A protein surface that mixes hydrophobic side chains with charges of both signs poses a chemical problem: a binder has to cover the greasy parts without stranding a charged group away from water. The site on this target, an HNH domain-containing protein, was such a surface, spread across loops and helices.

Target sequence: MKSIIPGEDDKRCFICQKYGPEHVHHCLHGPYRWLADKYGLTVHLCVSCHMLLHDKGRYDRELEALAQEAFESKYSHEEFMQIFQKNWR

Starting antibody Fv: VH: EVQLVQSGAEVKKPGDSLKISCKGSGYTNPNEKIGWVRQKPGKGLEWMGIIFLAIGSTRYSPSSLGQVSISVDKSISTAYLQWSSLKASDTAMYYCARVRTAVADGILSPYVDYWGQGTLVTVSS VL: QSVLTQPPSVSAAPGQKVTISCSGSNSNIGSSLVSWYQQLPETAPKLLIYENNERPSGIPDRFSGSKSGTSATLGITGLQTGDEADYYCGTEEDGSDTIVFGTGTKVTVL

Predicted structure:
């Protein structure tokens, strides 16, 4: 699924803005990863940012909230809660 | 060209409320972060806090927590710094700052790549 | 709460070199990247160095930065009267997205 996250493109790392990101980061984790993939709740990261976010959990809350906001802007809050059954905002 | 344009100087009294603004001109990425920096007369730079422009998430310095409010109106790319009750000690120049994320040597670190022109706030009785 | 310590002032004749130290700790400089800011009289600060030693476009190569352990250094060679300003180091406090600034150094050109 193409990303619906505002400002995301595959040319620049979503976090550091450096050109040529190689990794897709799912803004929702664990049991919600497949839903993030299904609804385009993904961003592109360079190797360094991908590893550092993965290892330290940095910006997890911000990216989770951004994913929910992006979904709700395209669909609705009611649909988000029905599908995800959790609130990250 | 100027990317961050701040509201004009303010002269206030202790106890007044105040909301100053920082508007991004031209291109502002929705995943940008905007910081606020205070400089009291004759003193150095003091970090106040940061907001993620897209979602409104904030992180305050210890000295600013509970003292000011940082907010954003995404529809007009504008960040705000707000006091409910000003003190004479709030007299300072206030800069908004565009915060980028540096990545080097396996480290993520914020830095300011662009500064607004500043808003002078004078609070006197 | 943390503060980065800089000398209050440095001075040199035109054409000479000055260095500005910035002393921190493991929770800031030791675990993060250092940036430097130039504040000319009566103006807003301007980014001079980021990622310890990188210059943004438009900053001449006579400005240089380095980091070692918990300390950082800004070097200015070929000192010019237009370099008279206050200089601040900045870094992150332990992953907090909080920047701590140095105490500032006034550069005077003799």
């Amino acid at each position: 699924m193409k990303s619906i996250i505002p400002g995301e493109d595959d040319k620049r790392c979503f976090i550091c803005q450096k050109y040529g990101p190689e990794h897709v980061h799912h803004c929702l984790h664990g049991p919600y990863r497949w839903l993030a993939d299904k609804y385009g709740l993904t961003v592109h990261l360079c190797v360094s940012c991908h590893m550092l976010l993965h290892d330290k959990g940095r910006y997890d809350r911000e990216l989770e909230a951004l994913a929910q906001e992006a979904f709700e802007s395209k669909y609705s809050h009611e649909e988000f809660m029905q599908i995800f059954q959790k609130n990250w905002r | 060209e100027v990317q961050l344009v701040q509201s004009g100087a303010e002269v206030k009294k202790p106890g007044d409320s105040l909301k100053i603004s920082c508007k991004g001109s031209g291109y502002t990425n929705p995943n940008e972060k905007i910081g606020w920096v205070r400089q009291k007369p004759g003193k150095g730079l003091e970090w106040m806090g940061i907001i993620f422009l897209a979602i409104g998430s904030t992180r305050y310095s210890p000295s600013s927590l509970g003292q000011v409010s940082i907010s954003v109106d995404k529809s007009i790319s504008t960040a705000y710094l707000q006091w409910s009750s000003l003190k004479a000690s709030d007299t300072a120049m206030y800069y908004c700052a565009r915060v980028r994320t540096a990545v080097a040597d396996g480290i993520l670190s914020p830095y300011v790549d662009y500064w607004g022109q500043g808003t002078l706030v004078t609070v006197s009785s | 709460q943390s503060v980065l310590t800089q000398p209050p002032s440095v001075s040199a004749a035109p054409g000479q070199k000055v260095t500005i130290s910035c002393s921190g700790s493991n929770s800031n400089i030791g675990s993060s990247l250092v940036s430097w800011y130039q504040q000319l009289p009566e103006t807003a600060p301007k980014l001079l160095i980021y990622e310890n030693n990188e210059r943004p476009s438009g900053i001449p190569d006579r400005f240089s930065g380095s980091k070692s352990g918990t300390s950082a250094t800004l070097g200015i060679t070929g000192l010019q009267t237009g370099d008279e300003a206050d200089y601040y180091c900045g870094t992150e406090e332990d992953g907090s997205d909080t920047i701590v600034f140095g105490t500032g150094t006034k550069v005077t050109v003799l």

Residues are numbered sequentially along each chain, not by an antibody scheme, and binder residues are marked VH or VL. All structures and binding effects here were computed, so experiments might show something different. A script chose the mutations, and each variant was built on and compared with the best design so far, called the incumbent.

## Variant 1: VH F52→I

The binder was modified through VH F52→I, and its predicted affinity held steady. Both side chains at this CDR-H2 position lay against target E62. Around them, E62 traded its salt bridge with VH R59 for one with VH K33 and came near the like charge of VL D97. Target Y59 lost hydrogen bonds to VH K33 and VL D97 but gained contact with VH T101. These shifts may have cancelled out, and the starting design remained the incumbent.

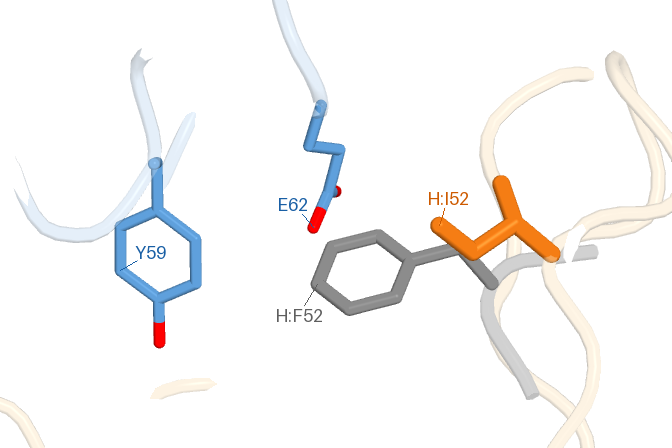
VH F52→I is shown with the old side chain in gray, the new one in orange, and target Y59 and E62 in blue. Here and below, any dashes link polar atoms that lie close in one sampled model; the text goes by what most predictions agree on, which may be fewer bonds.

## Variant 2: VL G95→R

The model suggested that VL G95→R left affinity where it was. The CDR-L3 glycine had only grazed target R58, and arginine put a second positive charge nearby. A flexible side chain exposed to water may soften such repulsion. Glycine was retained.

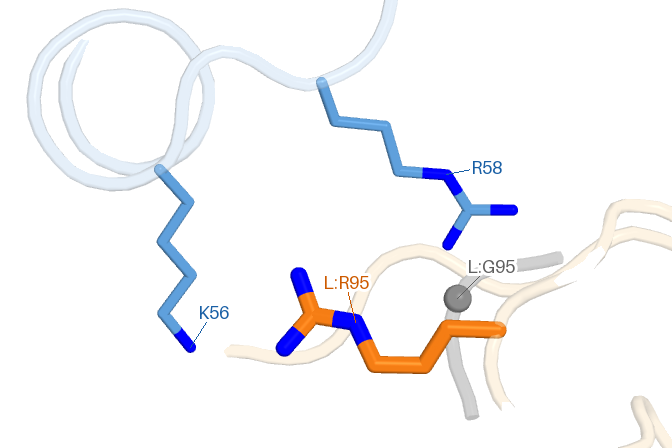
VL G95→R is shown with target K56 and R58.

## Variant 3: VH V103→I

The computed effect of VH V103→I on binding was strongly unfavorable. In CDR-H3, valine had nestled against target C16, S48 and C49 while its backbone hydrogen-bonded to K18. The isoleucine variant could not be placed reliably, so its contacts were unknown. One possibility is that the niche had no room for an extra carbon. Valine stayed.

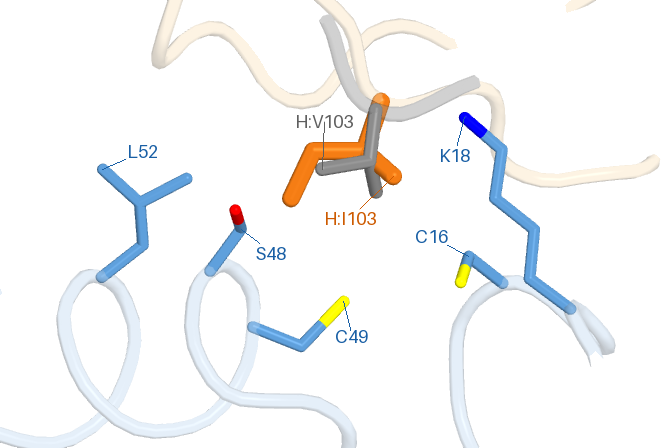
VH V103→I is shown with target C16, K18, S48, C49 and L52.

## Variant 4: VL G95→A

The binder with VL G95→A was expected to bind about as avidly as the incumbent. Alanine, like glycine, only brushed target R58. Together with the arginine result, this suggested a tolerant position at the rim. The mutation was not kept.

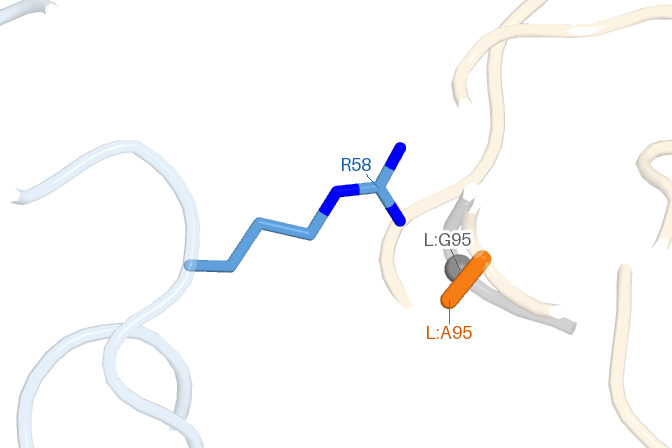
VL G95→A is shown with target R58.

## Variant 5: VH G106→E

The prediction was that VH G106→E left binding essentially unchanged. This CDR-H3 position made only glancing contact with target L52 before and after, and the new carboxylate found no partner on the target. The incumbent stood.

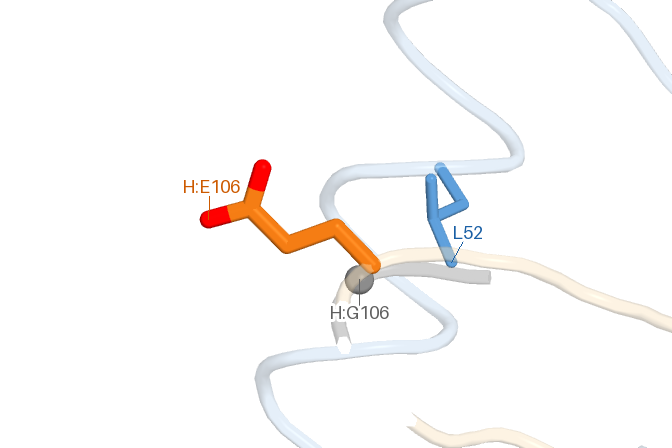
VH G106→E is shown with target L52.

## Variant 6: VH N31→F

The takeaway for VH N31→F was that modelled binding improved. The CDR-H1 asparagine had touched target F14 and hydrogen-bonded to its backbone. Phenylalanine gave up that bond but reached across target F14, I15, Y59, E62 and L63, a largely hydrophobic patch well suited to an aromatic ring. Meanwhile VH N29 took over the bond to the F14 backbone and met target Q17. The gain probably came from burying more nonpolar surface while keeping that backbone group satisfied. This variant became the incumbent.

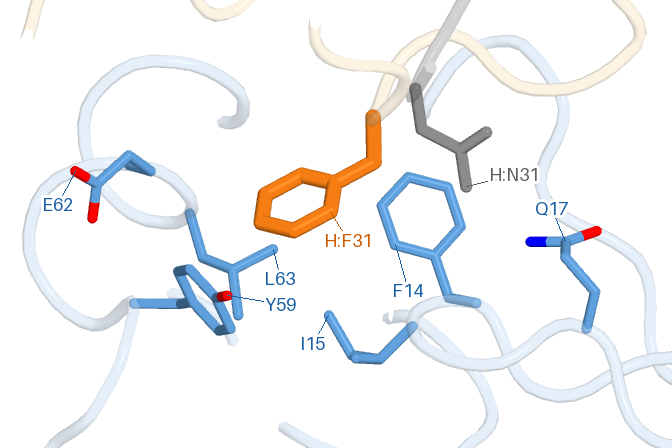
VH N31→F is shown with target F14, I15, Q17, Y59, E62 and L63.

## Variant 7: VL D97→N

With the change VL D97→N, predicted affinity fell. The CDR-L3 aspartate had formed a salt bridge with target R58, and had both hydrogen-bonded to and rested against Y59. Asparagine made only a hydrogen bond to R58, and VH K33 also lost its bond to Y59. Because the two side chains are nearly the same shape, the negative charge was probably what held this network together. Aspartate was retained.

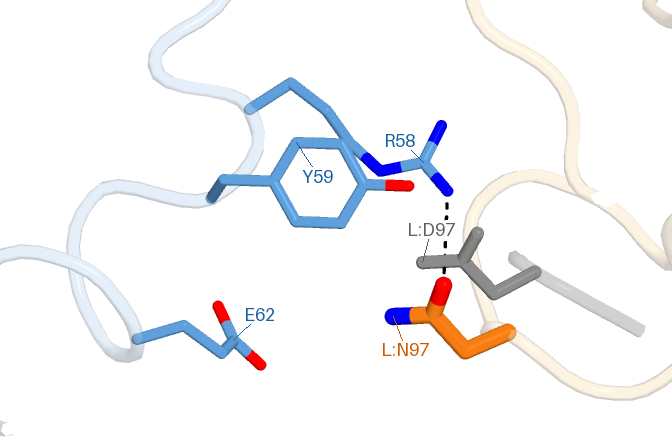
VL D97→N is shown with target R58, Y59 and E62.

## Variant 8: VH P30→G

According to the model, VH P30→G left affinity higher than before. The CDR-H1 proline had leaned on target P6, G7 and F14, whereas glycine formed a main-chain hydrogen bond with the backbone of P6. VH N29 shifted from target Q17 to G7, and VH F31 lost touch with target L63. Glycine has the amide hydrogen that proline lacks, as well as more freedom to bend, and either may have helped the backbones pair. The mutation joined VH N31→F in the incumbent.

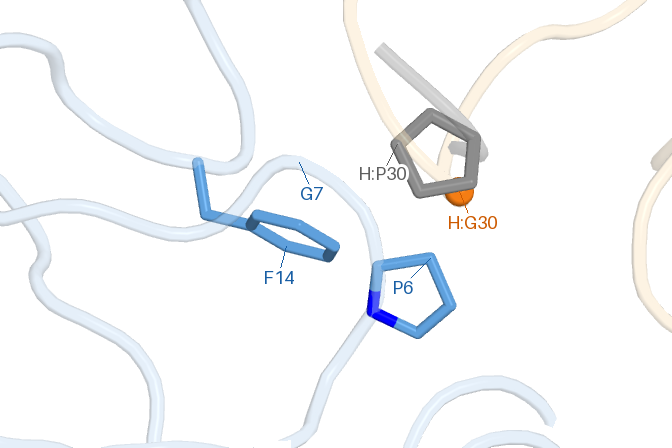
VH P30→G is shown with target P6, G7 and F14.

## Variant 9: VH L108→M

VH L108→M had no clear effect on computed binding. The CDR-H3 leucine had sat against target L52, while methionine spread over I15, C49, L52, L53, R58 and Y59. Both kept a backbone hydrogen bond to R58. Wider contact need not mean tighter binding, and the cost of ordering a flexible methionine may have offset the added burial. Leucine stayed.

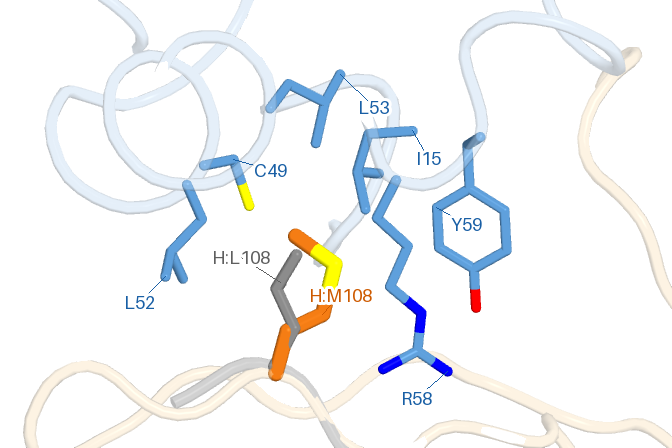
VH L108→M is shown with target I15, C49, L52, L53, R58 and Y59.

## Variant 10: VH S57→E / VL E92→L

The binder carrying VH S57→E / VL E92→L was predicted to bind less avidly than the incumbent. In CDR-H2, a serine that had skimmed target E62 became a glutamate salt-bridged to R61. In CDR-L3, leucine lost the salt bridge to target R58 and found no lasting contact. VH F31 and VH L108 gained packing with target L63 and R58, respectively. The lost bridge may have outweighed these gains, but neither mutation was tested alone. Both were discarded.

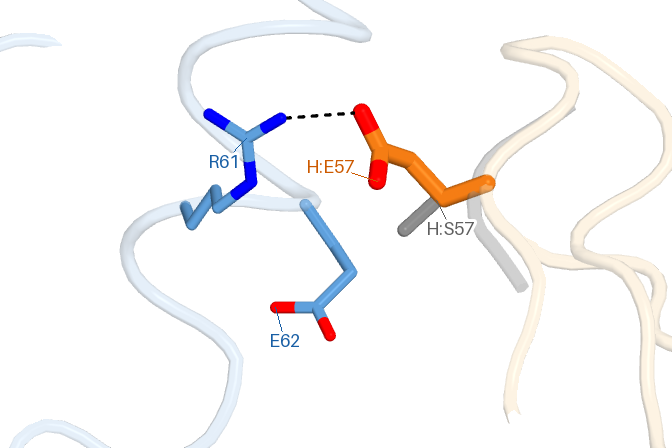
VH S57→E is shown with target R61 and E62.

## Variant 11: VH G106→D / VH P110→I

The expectation from the model was that VH G106→D / VH P110→I strengthened binding. Both CDR-H3 positions stayed peripheral: aspartate grazed target L52 as glycine had, and isoleucine brushed R58 and Y59 where proline had brushed only R58. Elsewhere, VH F31 regained target L63 and VH L108 settled against target R58. The mutated residues' own contacts did not explain the gain, which may have reflected a change in how the loop sat. Neither mutation could be credited alone, and both entered the incumbent.

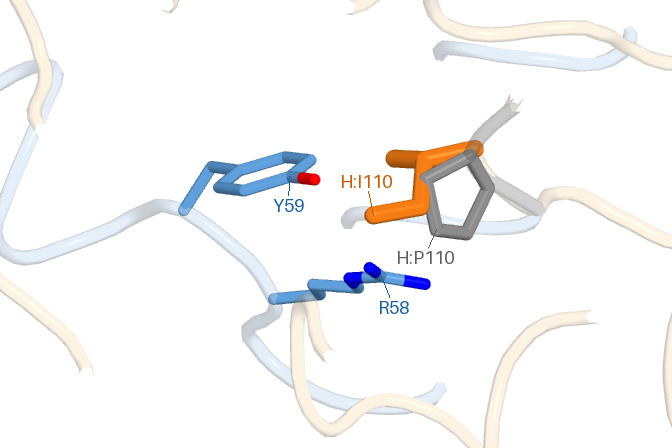
VH P110→I is shown with target R58 and Y59.

## Variant 12: VH R100→Q

For VH R100→Q, the upshot was that predicted binding held steady. Arginine and glutamine alike scarcely reached target Q17, so the positive charge at this CDR-H3 position seemed to matter little. The incumbent kept its arginine.

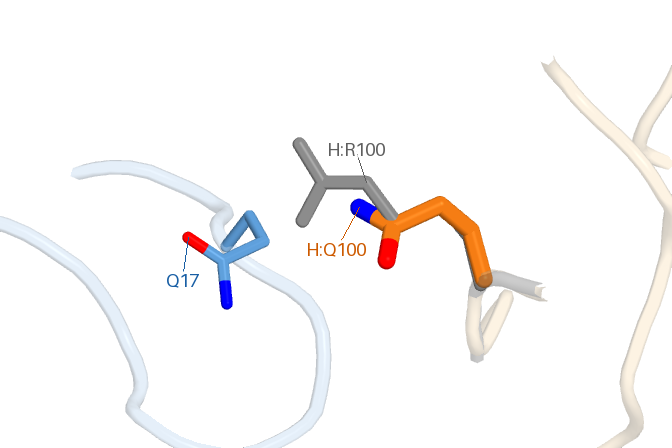
VH R100→Q is shown with target Q17.

## Variant 13: VH T101→V

VH T101→V altered the binder without appreciably moving its modelled affinity. Swapping a hydroxyl for a methyl preserved the branched shape of this CDR-H3 residue and its contact with target I15. Shape may have counted for more than polarity here. Threonine was retained.

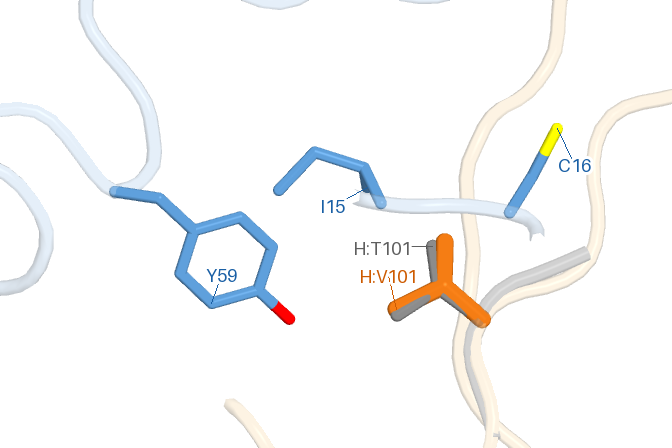
VH T101→V is shown with target I15, C16 and Y59.

## Variant 14: VH S57→A

The model indicated that VH S57→A left affinity about where it had been. Serine had made marginal contact with target E62, and alanine made none that persisted. The hydroxyl appeared dispensable, but the mutation was not adopted.

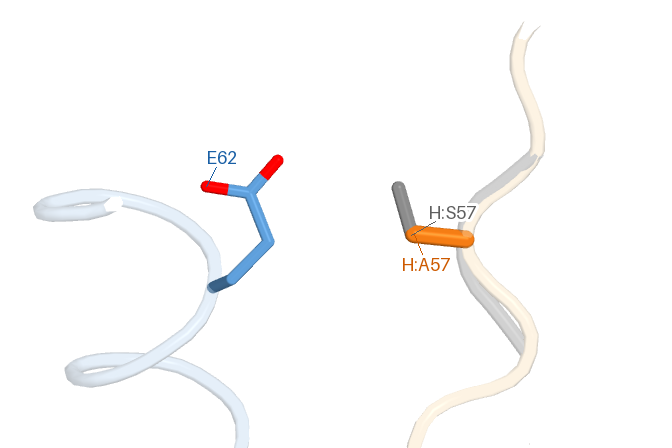
VH S57→A is shown with target E62.

## Variant 15: VH T101→V / VH I107→V

The computed effect of VH T101→V / VH I107→V on binding was neutral. VH V101 kept the contact with target I15 and added Y59, while VH V107, also in CDR-H3, stayed at the fringe of target L52 as isoleucine had. These conservative swaps probably changed burial too little to matter, and neither was carried forward.

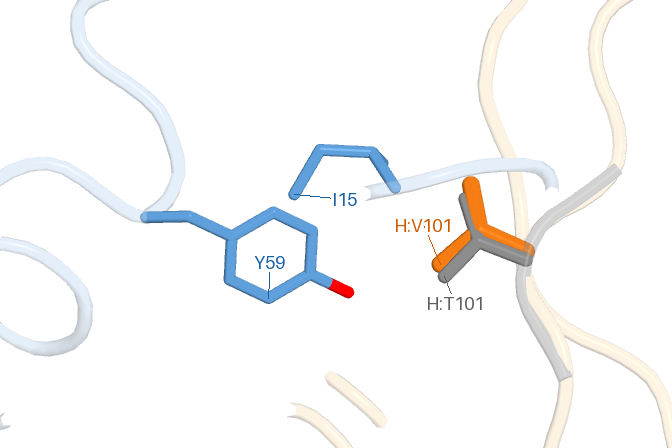
VH T101→V is shown with target I15 and Y59.

## Variant 16: VL S96→D

With VL S96→D, the binder was expected to hold the target about as tightly as the incumbent did. Like serine, the new CDR-L3 aspartate only skirted target R58. It formed no salt bridge, which may be why an opposite charge nearby brought no benefit. Serine stayed.

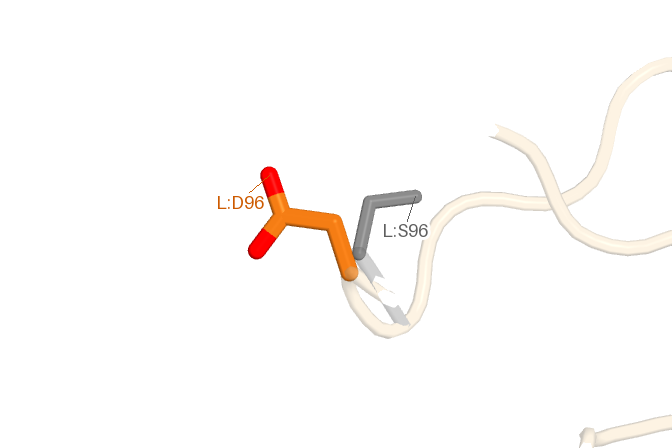
VL S96→D is shown with no target residue close enough to be drawn.

## Variant 17: VH F31→T

The prediction was that VH F31→T weakened binding greatly. Phenylalanine had spanned target F14, I15, Y59 and L63, but threonine reached only F14, and VH I55 lost contact with target L66. Like the original asparagine, threonine was probably too small and polar to cover this patch. Phenylalanine was retained.

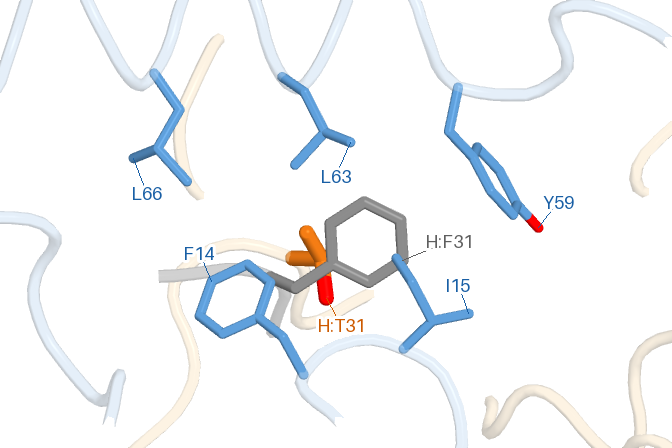
VH F31→T is shown with target F14, I15, Y59, L63 and L66.

## The resulting design and its interface

The best design was variant 11, which carried VH P30→G / VH N31→F / VH G106→D / VH P110→I and an unchanged VL. It was predicted to bind far better than the starting design, and its interface was modelled with confidence.

Final sequences: VH: EVQLVQSGAEVKKPGDSLKISCKGSGYTNGFEKIGWVRQKPGKGLEWMGIIFLAIGSTRYSPSSLGQVSISVDKSISTAYLQWSSLKASDTAMYYCARVRTAVADDILSIYVDYWGQGTLVTVSS VL: QSVLTQPPSVSAAPGQKVTISCSGSNSNIGSSLVSWYQQLPETAPKLLIYENNERPSGIPDRFSGSKSGTSATLGITGLQTGDEADYYCGTEEDGSDTIVFGTGTKVTVL

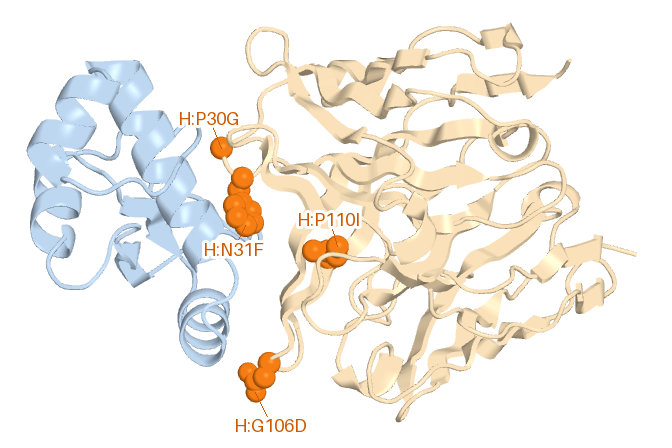
The whole final complex is shown with the target in pale blue, the binder in pale orange, and side chains that differ from the start as orange spheres.

In CDR-H1, the predictions favored a large hydrophobic ring at VH 31, covering target F14, I15, Y59 and L63. Beside it, they favored glycine at VH 30, which paired with the backbone of target P6, while VH N29 bonded to that of F14. In CDR-H3 they favored compact valine at VH 103 against target C16 and C49, and accepted leucine or methionine at VH 108 and threonine or valine at VH 101. VH D106 and VH I110 were favored as a pair, for uncertain reasons.

Among the charged contacts, the predictions favored acidic partners for target R58, most clearly VL D97 and probably VL E92. Salt bridges from VL E51 to target K18, VH R59 to target E62 and VH K74 to target E69 were also present, as was packing by VH I55, although these positions were never mutated.

The changes to avoid, by these predictions, were a small polar residue at VH 31, extra bulk at VH 103 and loss of the negative charges paired with target R58. Little was gained at rim positions such as VL 95, VL 96 and VH 100, where the new side chains found no firm partner on the target.